Mutations in a minibinder designed against the addiction module toxin RelE

The target is the addiction module toxin RelE from the Parcubacteria group.

Target sequence: MYKVFPSNQYRKSLKRVAQHKDFNVKKLDEIVLLLKNSEKLAPQYKDHELKGEYTGIRECHIQNDMLLLYRKEKDVLVLLLVDIGTHSYLFE

Starting binder sequence: MSELEKEIEELRERLLELAEESEDPRIAAALRRFVRRMEKKGPSRFVARQLEDYLEFARRQAQ

All structures described here are computer models of the binder with its target, and the binding outcomes drawn from them are predictions, not measurements.

(1) The binder mutation Q50H ranks worse than the starting design. It replaces a flexible amide in helix 3 with an imidazole ring. Neither the starting design nor this variant can be placed reliably on the target, so there are no dependable contacts with which to explain the difference. The starting design remains the running best.

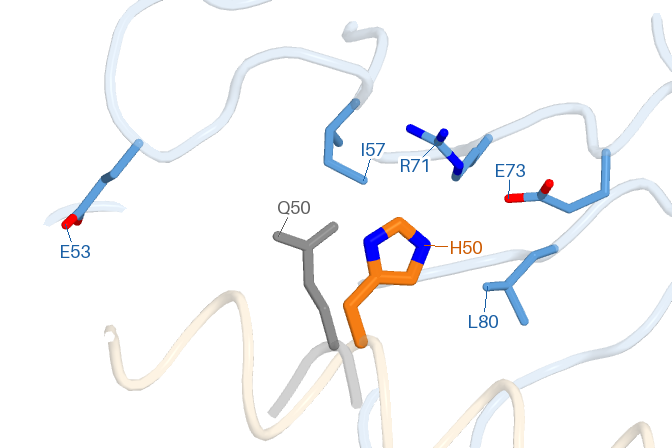
Q50H near target residues E53, I57, R71, E73 and L80, with the old side chain in gray, the new one in orange and the target's residues in blue. Only one of the repeated predictions is pictured each time, with dashes for its possible hydrogen bonds; some don't hold up in repeat predictions, and the text doesn't count them.

(2) I27L is computed to be favorable. With isoleucine at this helix 2 position the binder's placement is uncertain, whereas with leucine the model settles on a complex in which L27 rests against target V76. The two side chains are equally large and both nonpolar, but leucine branches farther from the backbone and is generally more at home in a helix. Its shape may fit the target valine better, or it may steady the binder's own fold. I27L is carried forward.

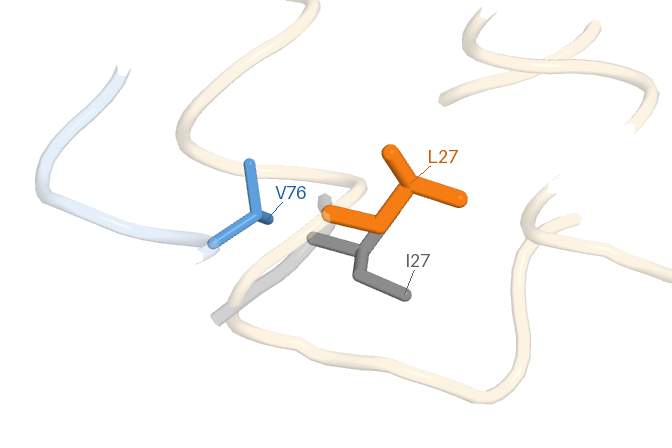
I27L beside target residue V76.

(3) L27M leaves the prediction essentially unchanged. Methionine lies against target V76 just as leucine does. Both are hydrophobic, helix-friendly and unbranched at the beta carbon, which suggests that this position accepts some variety within that class. With no advantage for methionine, the running best keeps L27.

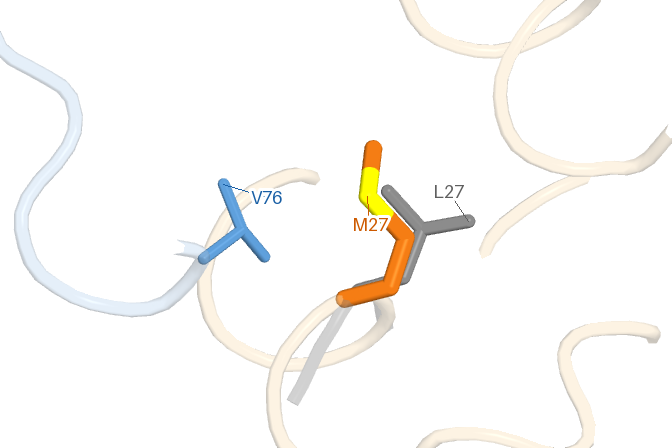
L27M next to target residue V76.

(4) Y54N comes out behind in the prediction. In the running best, binder Y54 in helix 3 leans on target E73 and forms a hydrogen bond with it. Once asparagine takes its place, the binder no longer has a well-defined position on the target. Asparagine can also hydrogen-bond, but it probably lacks the reach and the broad surface of the tyrosine ring. Y54 is retained.

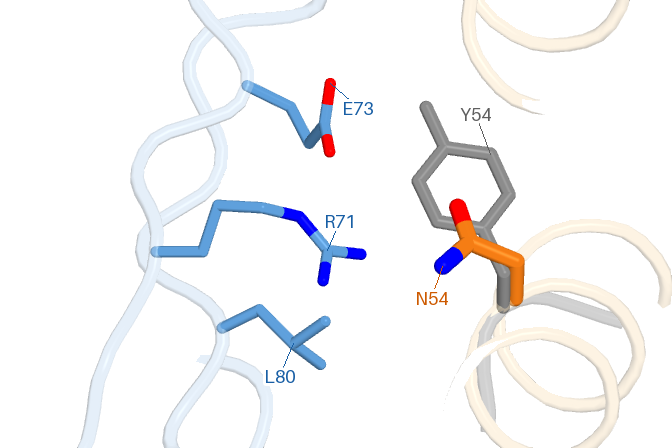
Y54N with target residues R71, E73 and L80.

(5) Together, L27G and D53T give a predicted loss. Before the change, binder L27 meets target V76, and binder D53 in helix 3 sits against target S7. Afterward the docking is too uncertain to assign contacts to either position. Glycine removes the hydrophobic side chain and tends to loosen a helix, while threonine removes a charge and adds a beta branch. Either could contribute, and the variant does not separate them. Neither mutation is kept.

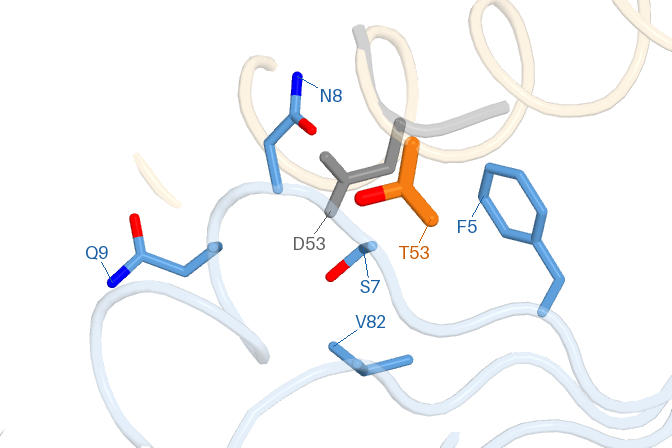
D53T, one of the two mutations, near target residues F5, S7, N8, Q9 and V82.

(6) The pair L27V and D53S is also computed to be unfavorable. The same contacts, with target V76 and S7, give way to an unresolved binding mode. Valine is beta-branched like the original isoleucine, so the result is compatible with a preference for leucine or methionine at position 27. However, the shortening of D53 to serine could equally be responsible. The running best still carries I27L alone.

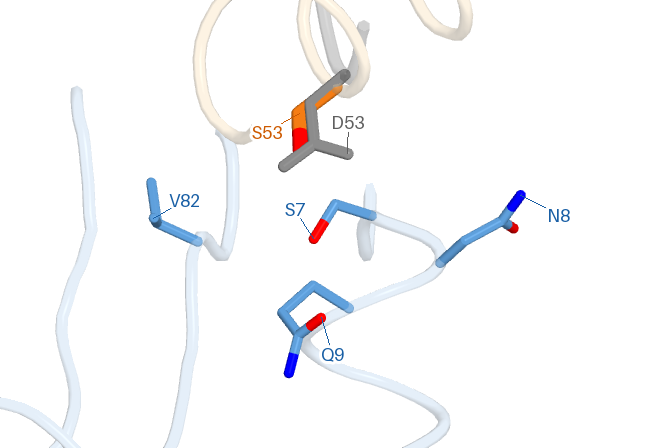
D53S, one of the two mutations, near target residues S7, N8, Q9 and V82.

(7) Y54R is predicted to be damaging. Arginine could in principle pair with target E73, the tyrosine's hydrogen-bond partner, but the model finds no reliable arrangement for the complex. Since both a short polar residue and a long charged one fall behind at binder position 54, the aromatic ring itself seems to matter. The tyrosine stays.

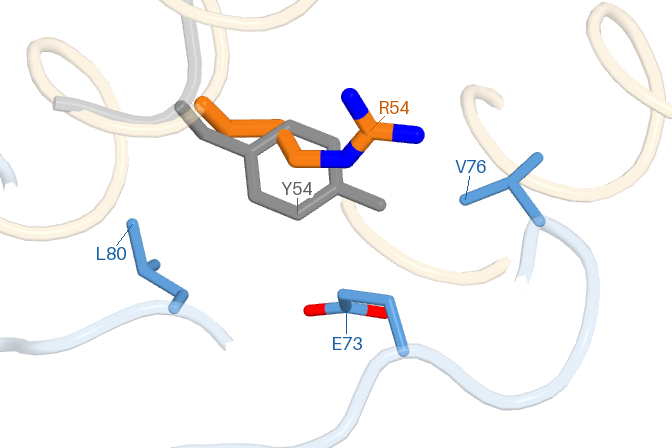
Y54R with target residues E73, V76 and L80.

(8) F46T brings a large predicted gain. Binder F46, in helix 3, lies against target Y54 and I57. The smaller threonine stays in touch with target Y54 and meets target E53 in place of I57. Its neighbors also engage this loop: binder S44 hydrogen-bonds to target E53, while binder Q50 bonds to the backbone of that residue and takes over the contact with target I57. Farther along the helix, binder F57 loses its contact with target V76. A plausible reading is that the bulky phenyl ring holds this end of the binder away from the loop, and that a small polar side chain lets it come close enough for hydrogen bonding. F46T joins I27L in the running best.

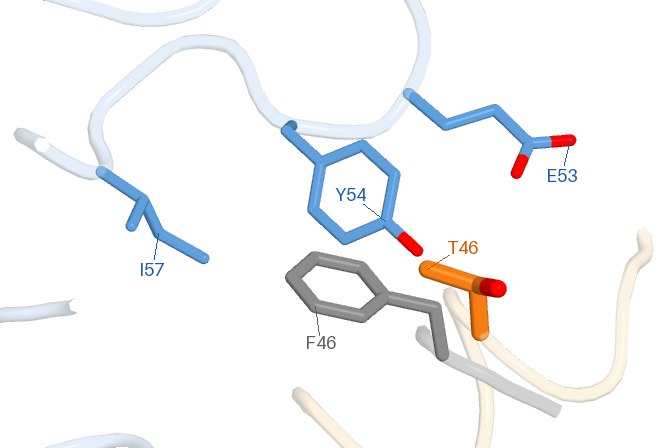
F46T against target residues E53, Y54 and I57.

(9) Q50R ranks far worse. Binder Q50 hydrogen-bonds to the backbone of target E53 and touches target I57. Arginine keeps both interactions, adds a bond to the backbone of target T55 and reaches target Y54, but it also brings a positive charge close to target R71. Meanwhile, binder K41 gives up its bonds to the backbone of target E53 and T55 and bonds to the T55 side chain instead. Charge repulsion and the displacement of K41 probably outweigh the added contacts. Q50 is retained.

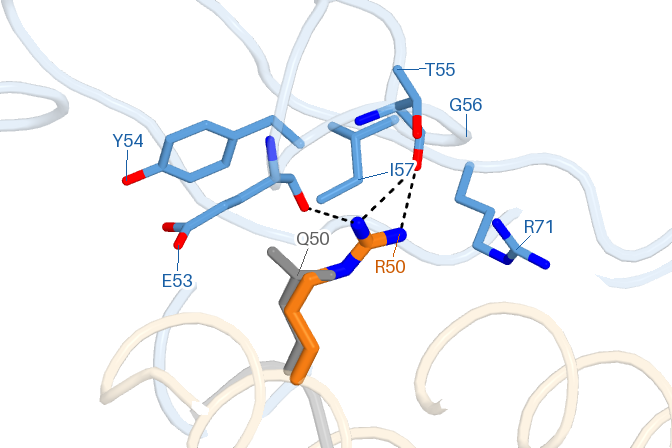
Q50R among target residues E53, Y54, T55, I57 and R71.

(10) F34R is computed to be strongly unfavorable. The ring of binder F34, in helix 2, rests on target R71, a pairing that suits an aromatic face and a positively charged side chain. Arginine still touches R71 and gains a salt bridge with target E73, but now sets like charges side by side. Binder K41 loses its backbone hydrogen bond and its packing with target E53, and binder F57 shifts from target E73 to V76. The salt bridge apparently cannot make up for the missing ring and the repulsion, and the mutation is dropped.

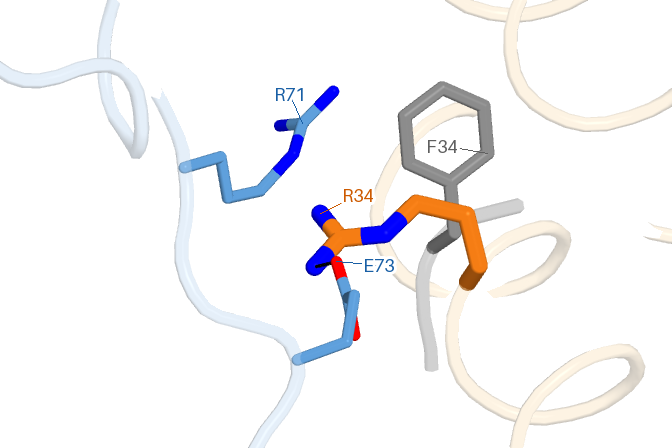
F34R beside target residues R71 and E73.

(11) F34L likewise falls far behind in the prediction. Unlike phenylalanine, leucine makes no lasting contact with target R71 or any other target residue. The interface rearranges, with binder Y54 touching and hydrogen-bonding to target R71, and binder R37 forming a salt bridge with target E73. At the same time, binder K41 and S44 lose their hold on target E53. Leucine carries no charge, so repulsion cannot be the whole explanation at position 34. What both replacements lack is the aromatic ring, and F34 is kept.

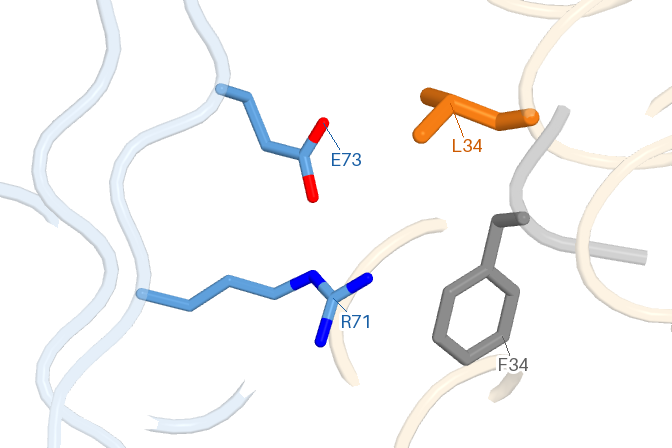
F34L with target residues R71 and E73.

(12) R33F produces a large predicted loss. In the running best, binder R33 in helix 2 forms a salt bridge with target D75, a loop residue. Phenylalanine offers that carboxylate neither a positive charge nor a hydrogen-bond donor, and the model can no longer position the binder with confidence. The ion pair may therefore help to fix helix 2 on the target. R33 stays.

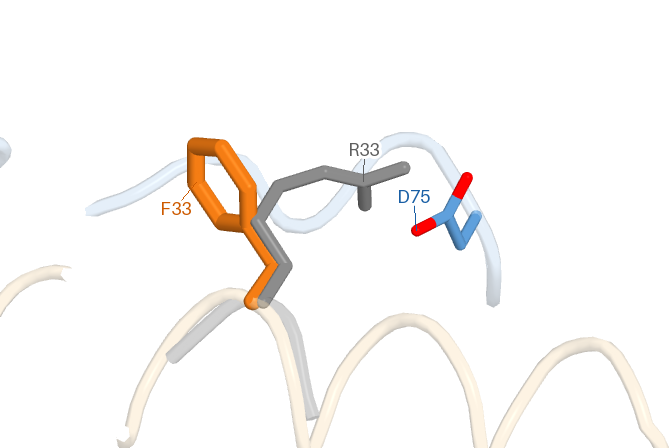
R33F near target residue D75, with the variant laid onto the earlier design's pose.

(13) D53I is predicted to be advantageous. In the running best, binder D53 only grazes target Q9. Isoleucine instead fits against target S7 and V82, putting a nonpolar side chain beside a hydrophobic strand residue that has little to offer an aspartate. Elsewhere, binder Y54 gains a contact with target L80, binder R37 forms a salt bridge with target E73, and binder K41 hydrogen-bonds to the side chain of target T55. Binder K41 no longer lies against target E53, binder Q50 loses its bond to that residue's backbone, and binder F57 moves off target E73. Better hydrophobic packing along the strand probably compensates for these losses. D53I is added to I27L and F46T.

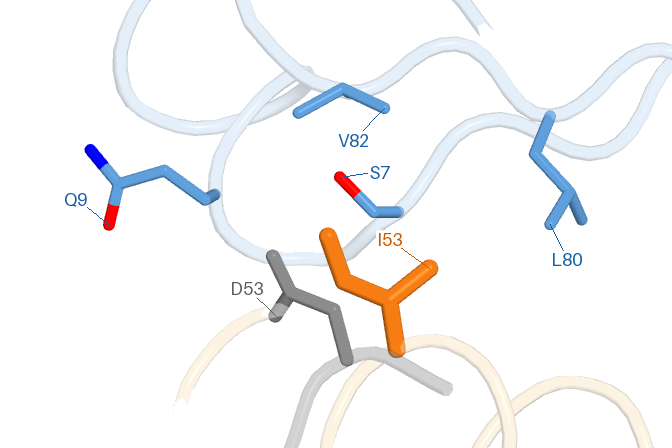
D53I with target residues S7, Q9, L80 and V82.

(14) A30F ranks far worse than the running best. Binder A30, in helix 2, lightly brushes target D75 and V76, whereas phenylalanine presses against both and against target E73. This extra contact comes at a cost: binder F34 leaves target R71, binder F57 leaves target L80, and binder K41 loses its bond to the side chain of target T55. Binder Y54 gains a hydrogen bond to target R71, but binder K41 now brings a like charge near that arginine. The ring seems too large for the space and probably pushes the binder out of register. The mutation is discarded.

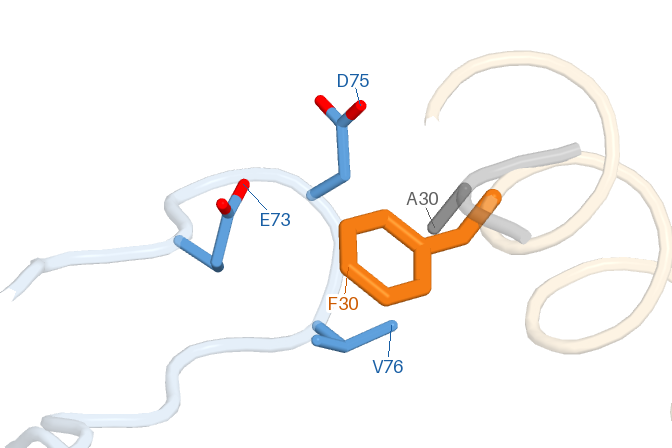
A30F against target residues E73, D75 and V76.

(15) R49Y is predicted to be highly damaging. Binder R49, in helix 3, lies along target Q9 and forms a salt bridge with target D83. Tyrosine keeps the Q9 contact, touches target V82 and hydrogen-bonds to D83, while binder E56 gains a hydrogen bond to target N8. The evident loss is the charge pairing, which suggests that a neutral hydrogen bond to D83 is a poor substitute, although the contacts alone hardly account for the size of the drop. R49 is retained.

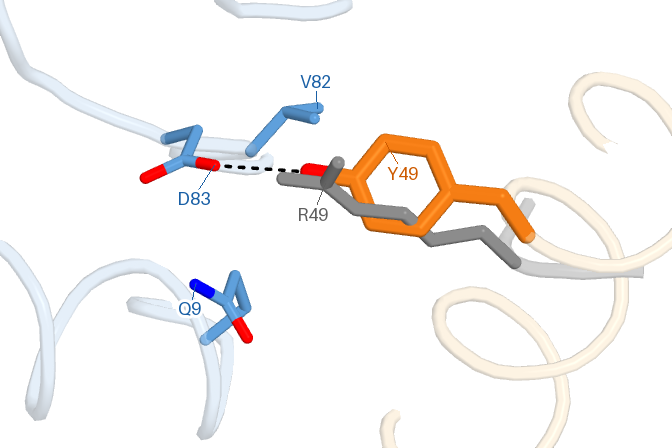
R49Y with target residues Q9, V82 and D83.

(16) A30S and R60K, made together, come out ahead in the prediction. Serine turns the faint contact of binder A30 with target D75 and V76 into a hydrogen bond to D75, while adding little bulk. In helix 3, binder K60 rests on target F5 as R60 does, but no longer holds a positive charge close to target R11. Binder F34 gains a contact with target E73 and binder I53 with target L80, while binder Y54 loses its hydrogen bond to target E73. The new bond and the reduced repulsion are both plausible contributors, but neither mutation is tested alone. Both are carried forward.

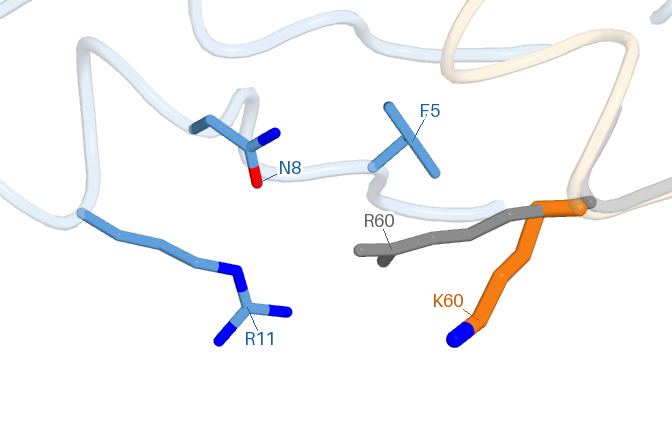
R60K, one of the two mutations, near target residues F5, N8 and R11.

Variant 16 is the best design overall. It combines I27L, A30S, F46T, D53I and R60K, ranks far better than the starting design and has a confidently modeled interface.

Final binder sequence: MSELEKEIEELRERLLELAEESEDPRLAASLRRFVRRMEKKGPSRTVARQLEIYLEFARKQAQ

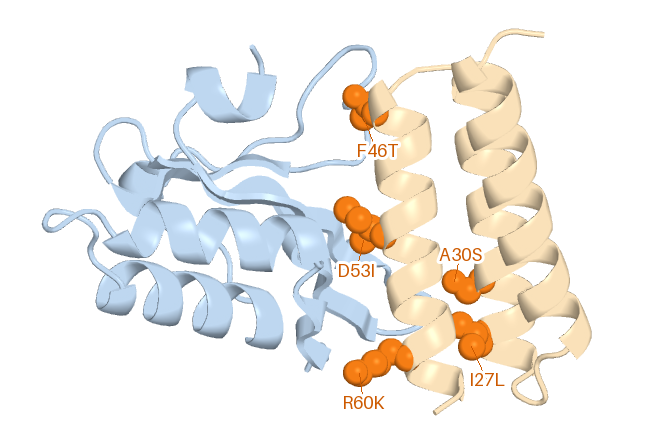
The whole final complex, with the target in pale blue, the binder in pale orange and the side chains that differ from the start as orange spheres.

The predictions favor a binder that covers the target's hydrophobic strand residues with nonpolar and aromatic side chains from helix 3. Binder I53 meets target S7, L80 and V82, and binder Y54, which fares better than asparagine or arginine, meets target E73 and L80. Binder F57 spans target F5, V76, V78 and L80, while binder E56 and K60 also touch target F5, with E56 bonding to the backbone of target N8. These last three contacts come from the model, without an isolated substitution to test them.

In helix 2, the predictions favor an aromatic ring at binder position 34 against target R71, and positive charge toward the acidic residues, with binder R33 pairing with target D75 and binder R37 with target E73. Position 30 suits a small residue, such as the serine that bonds to target D75. Leucine or methionine is preferred to isoleucine at position 27, although the contact with target V76 is not a feature of the final model. The target loop from E53 to I57 is best met by polar side chains: binder K41 bonds to target T55, binder S44 and the small T46 bond to target E53, and binder Q50 touches target I57. Arginine is also preferred to tyrosine at binder position 49, though its salt bridge with target D83 is seen only in an earlier model.

The predictions disfavor bulky rings at binder positions 30 and 46, removal of the aromatic rings at 34 and 54, and aromatic replacements for the arginines at 33 and 49. They also disfavor arginine at 34 or 50, close to target R71, although binder R37 is accommodated near that residue while paired with target E73. Added contacts at a mutated position are a poor guide by themselves, since they can coincide with the loss of interactions elsewhere in the interface.